Mutational variants of a minibinder against a GntR family transcriptional regulator

The target was a GntR family transcriptional regulator, possibly a single domain of it. Its site comprised helical surfaces and adjoining loops, where aliphatic side chains lay among polar and charged ones.

Target sequence: MFQLDLKSRKTIYEQVVDNLKELIIAEVLQPEEKLPSVRELSKTLTVNPNTIQKAYRELEYQGYIYTVTGLGTFVAEPRETAINPIQLEEITARIENDIKELYFLGLNVEEIKKIILPFVEERGENK

Starting 93-residue minibinder: SLYTPAEEAQVAEDTKKVKVLAKEFEELTLKNFADPSLRKLREMHLSAGEKLVKRYERDVANGNKEAFTNFQMILIILIAILERDAAEARAAQ

All structures were computed models, and every effect on binding is a prediction drawn from them rather than a measurement. Each variant was made from, and compared with, the best design so far, termed the template.

The first mutation, R55I in binder helix 2, replaced an arginine that hydrogen-bonded to target Asn19 and formed a salt bridge with Glu22. It was predicted to be strongly beneficial and entered the template. Ile55 lost both polar interactions but still lay against Glu22, suggesting that compact nonpolar packing suited this position better than a long, flexible cation.

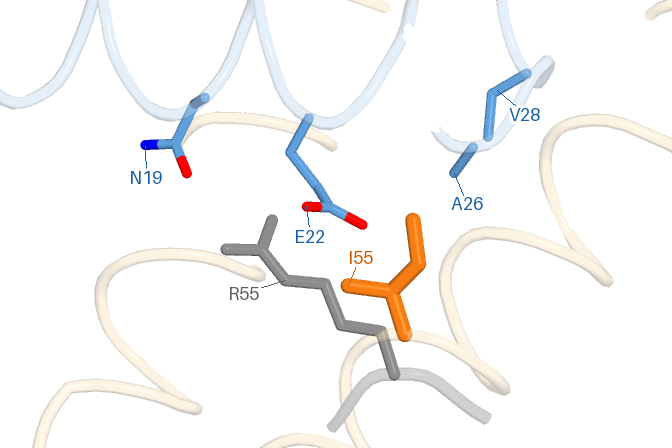
R55I beside target Asn19, Glu22, Ala26 and Val28, with the old side chain gray, the new one orange and target residues blue. In every panel, a dashed line is a polar contact in that particular model; a bond that most other predictions lack is treated as absent in the text.

In helix 3, N70Q lengthened an amide side chain that rested on target Asn19. The variant came out behind in the prediction. Gln70 only grazed target Lys10 and Asn19, so the extra methylene probably spoiled a close fit.

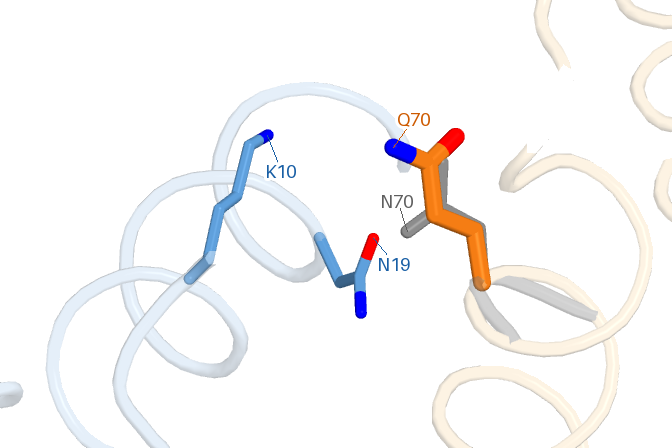
N70Q with target Lys10 and Asn19.

Arg58 of helix 2, salt-bridged to target Glu22, was changed by R58H. This was expected to reduce affinity. Histidine made no persistent target contact, presumably being too short and too weakly charged to pair with the carboxylate.

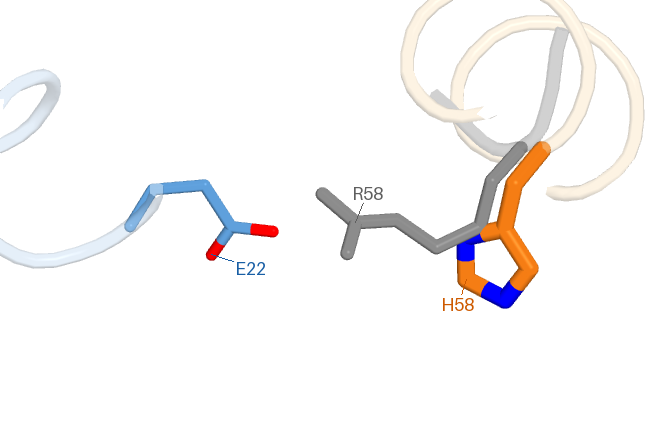
R58H with target Glu22.

R84Q altered a helix 3 arginine that lay against target Lys34 and hydrogen-bonded to the backbone of Lys34 and Leu35. The predicted effect was neutral, and the template was retained. Gln84 bonded to the backbone of target Leu35 and Ser37 and touched Pro36, while binder Glu88 gained a salt bridge to Lys34, perhaps offsetting contacts lost elsewhere.

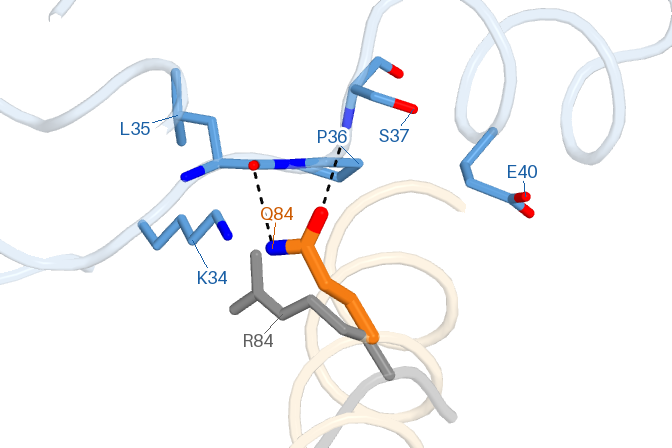
R84Q with target Lys34, Leu35, Pro36 and Ser37.

M73T shortened a helix 3 methionine nestled among target Leu4, Gln15, Val16 and Asn19. The prediction placed it far behind. Of those partners Thr73 kept only Asn19, and its small, branched side chain probably left nonpolar surface uncovered.

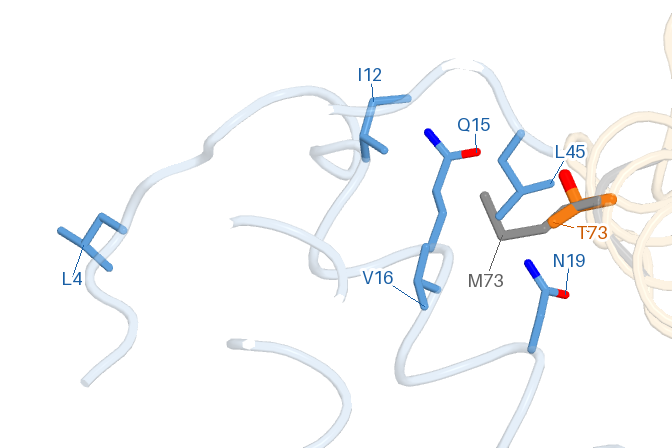
M73T with target Leu4, Gln15, Val16 and Asn19.

E66W and R84Y together replaced a loop glutamate hydrogen-bonded to target Ser8 and the arginine that engaged Lys34 and Leu35. The pair was predicted to be strongly deleterious. The binder could not be placed reliably on the target, so contacts offered no explanation and neither mutation could be singled out.

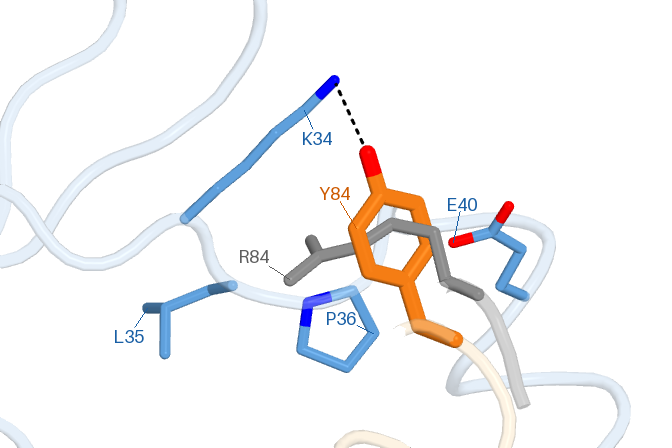
R84Y with target Lys34, Leu35, Pro36 and Glu40.

Q72L, at a helix 3 glutamine that only brushed target Gln3 and Asp5, was combined with R84Q, opposite Lys34 and Leu35. This variant drew level in the prediction and was not adopted. Leu72 found no stable partner, whereas Gln84 retained packing and a backbone hydrogen bond with Lys34. Position 72 appeared to be peripheral.

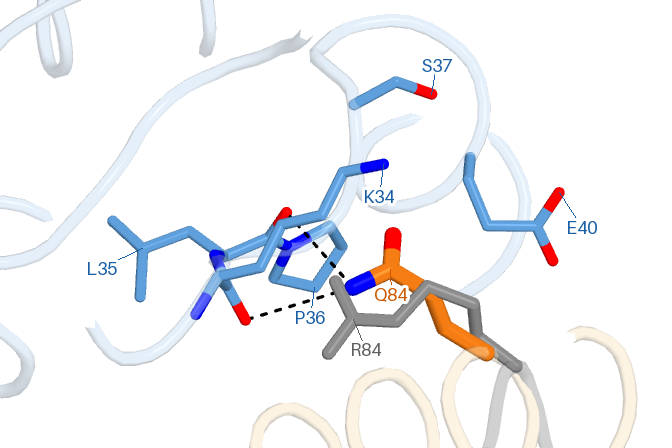
R84Q, made alongside Q72L, with target Lys34, Leu35 and Pro36.

M73L and I74Y changed neighbors in helix 3, the first touching target Leu4, Gln15, Val16 and Asn19, the second Asn19 and Leu23. Together they were expected to reduce affinity. Leu73 exchanged Leu4 and Val16 for target Leu45, Tyr74 added Glu22, and binder Glu66 lost its bond to Ser8. A poorer fit of branched leucine was plausible, although tyrosine could equally have been responsible.

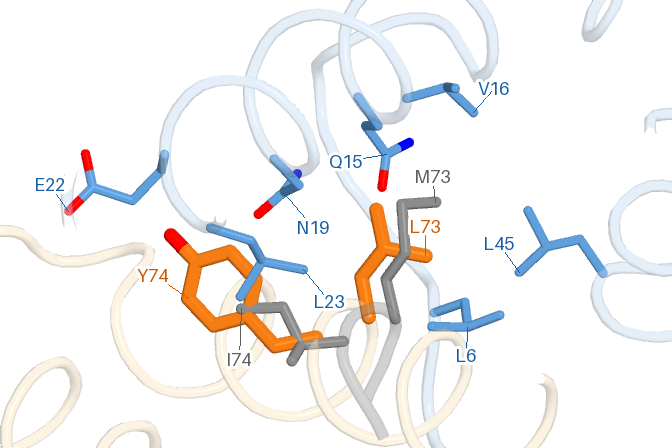
M73L and I74Y with target Gln15, Val16, Asn19, Glu22, Leu23 and Leu45.

E24D shortened a helix 1 glutamate in marginal contact with target Met1 and Phe2, while I81Y enlarged a helix 3 isoleucine seated on Pro36. The combination fell far behind in the prediction. Yet Asp24 packed against Phe2, and Tyr81 contacted target Leu29, Glu33, Lys34 and Pro36, with hydrogen bonds to Glu33 and the Lys34 backbone. Binder Ile55, Met73 and Ile76 all lost contacts, hinting at a shifted interface, though the two mutations were not separated.

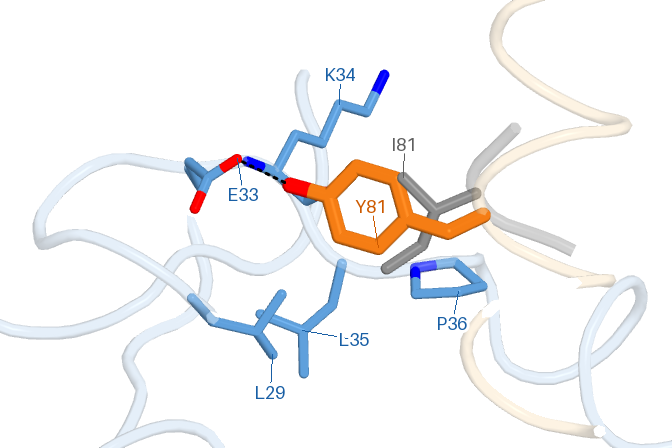
I81Y with target Leu29, Glu33, Lys34 and Pro36.

Q72Y and R84M replaced the glutamine near target Gln3 and Asp5 and the arginine bonded to Lys34 and Leu35. They were predicted to be neutral and were not kept. Tyr72 made no lasting contact, and Met84 lay along Lys34 and Leu35, suggesting that packing could substitute for the hydrogen bonds.

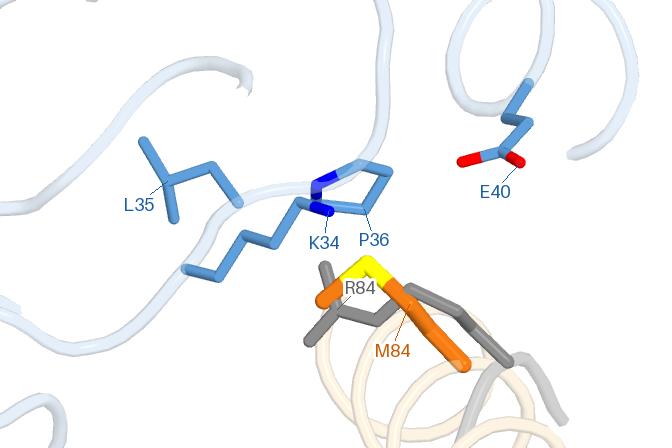
R84M with target Lys34, Leu35 and Pro36.

I77G removed a helix 3 side chain that pressed on target Leu20. A large reduction in affinity was predicted, and no dependable binding arrangement emerged. Glycine probably both opened a hydrophobic cavity and destabilized the helix.

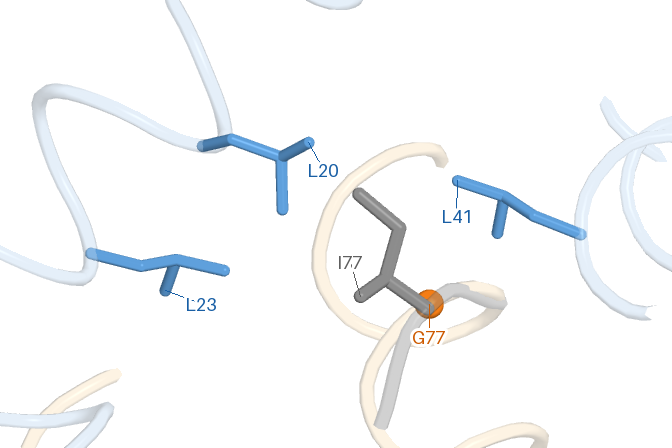
I77G with target Leu20, Leu23 and Leu41.

Ile79 of helix 3, which touched target Phe2, became its isomer in I79L. The mutation was neutral in the prediction, leaving the template unchanged. Leu79 still met Phe2, which apparently accepted either aliphatic shape.

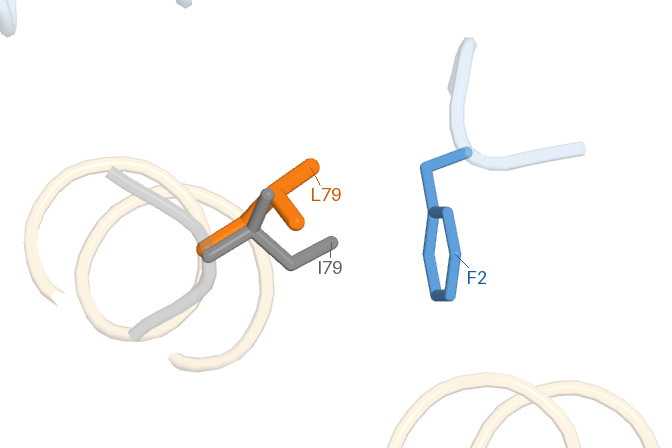
I79L with target Phe2.

I74M and I76Q replaced two helix 3 isoleucines, the former contacting target Asn19 and Leu23, the latter Phe2, Gln3, Leu4, Thr44 and Leu45. The pair was expected to enhance affinity, and both were carried forward. Met74 additionally reached Glu22, Gln76 kept only Leu45, and binder Ile77 gained Leu23. Closer packing around Leu23 may have outweighed losses near the target's N terminus, but neither mutation was tested alone.

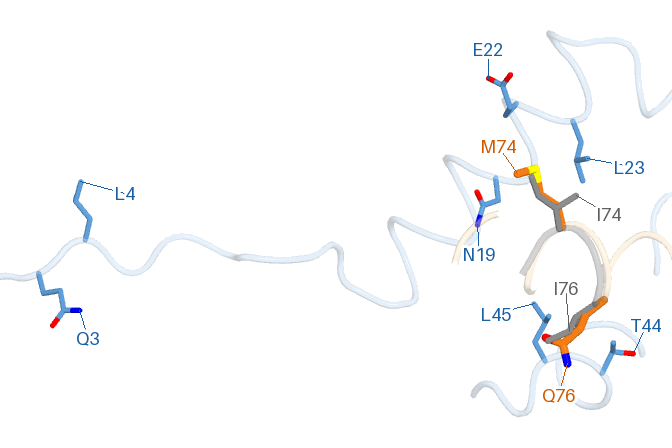
I74M and I76Q with target Leu4, Asn19, Glu22, Leu23, Thr44 and Leu45.

In the new template, M73S truncated a methionine that now touched target Gln15, Val16, Asn19 and Leu45. It was predicted to be deleterious. Ser73 hydrogen-bonded to Asn19, which seemingly could not repay the lost packing.

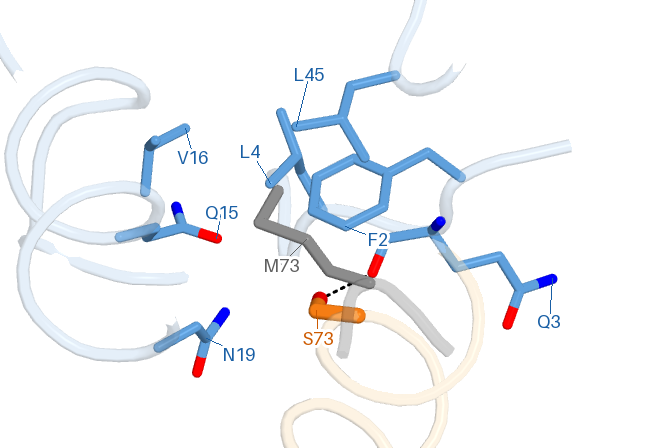
M73S with target Gln15, Val16, Asn19 and Leu45.

Q76M placed a nonpolar side chain where glutamine touched target Leu45. The variant came out even in the prediction, and Gln76 stayed. Met76 reached target Phe2, Thr44 and Leu45, but binder Met44 and Ile55 lost contact with Glu33 and Glu22, respectively, possibly canceling the gain.

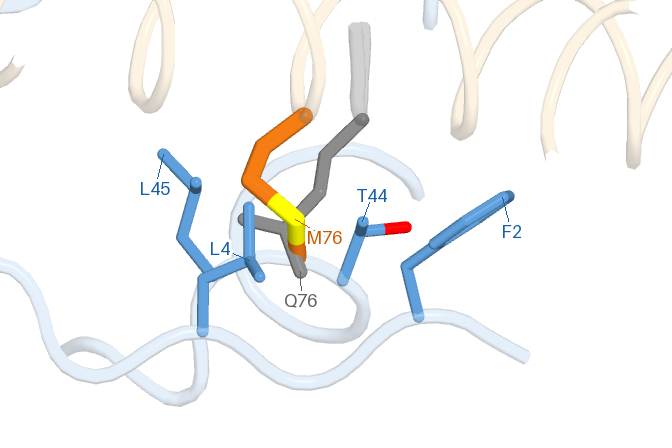
Q76M with target Phe2, Thr44 and Leu45.

R84Q was also made in this template, where Arg84 still bonded to the backbone of target Lys34 and Leu35. It was predicted to be neutral and was not adopted. Gln84 preserved packing and a backbone hydrogen bond with Lys34, again implying that the charge was dispensable.

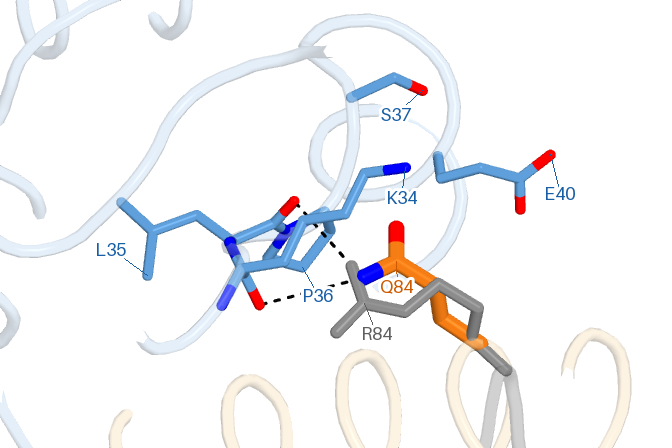
R84Q with target Lys34, Leu35, Pro36 and Ser37.

The best design overall carried R55I, I74M and I76Q. It came out far ahead of the start in the prediction, with a confidently modeled interface.

Final sequence: SLYTPAEEAQVAEDTKKVKVLAKEFEELTLKNFADPSLRKLREMHLSAGEKLVKIYERDVANGNKEAFTNFQMMLQILIAILERDAAEARAAQ

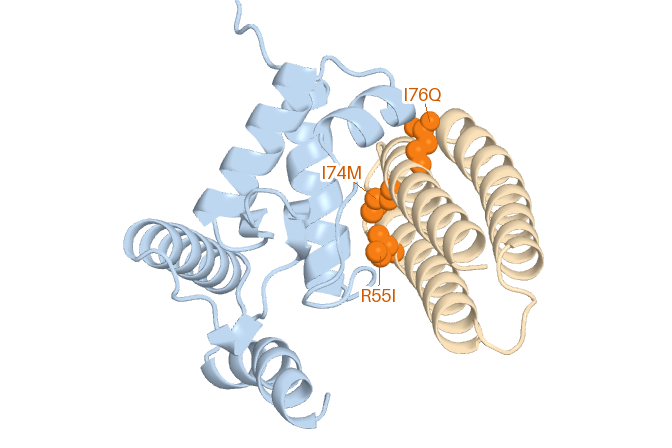
The final complex, with the target pale blue, the binder pale orange and side chains differing from the start as orange spheres.

The predictions favored a binder whose helix 3 laid nonpolar side chains across target Val16, Leu20, Leu23, Leu41 and Leu45. Support was clearest for a long methionine at binder position 73 and a substantial aliphatic residue at 77, while Met74 was favored jointly with Gln76. Around target Asn19 and Glu22, the preferred residues were a short amide at 70, a compact hydrophobe at 55 and a salt-bridging arginine at 58. Positions 72, 76 and 79 tolerated substitution, and 84 accepted arginine, glutamine or methionine. The predictions disfavored small residues at 73 or 77, a longer amide at 70 and histidine at 58, as well as the paired mutations that placed aromatic rings at 66 and 84, at 74 or at 81.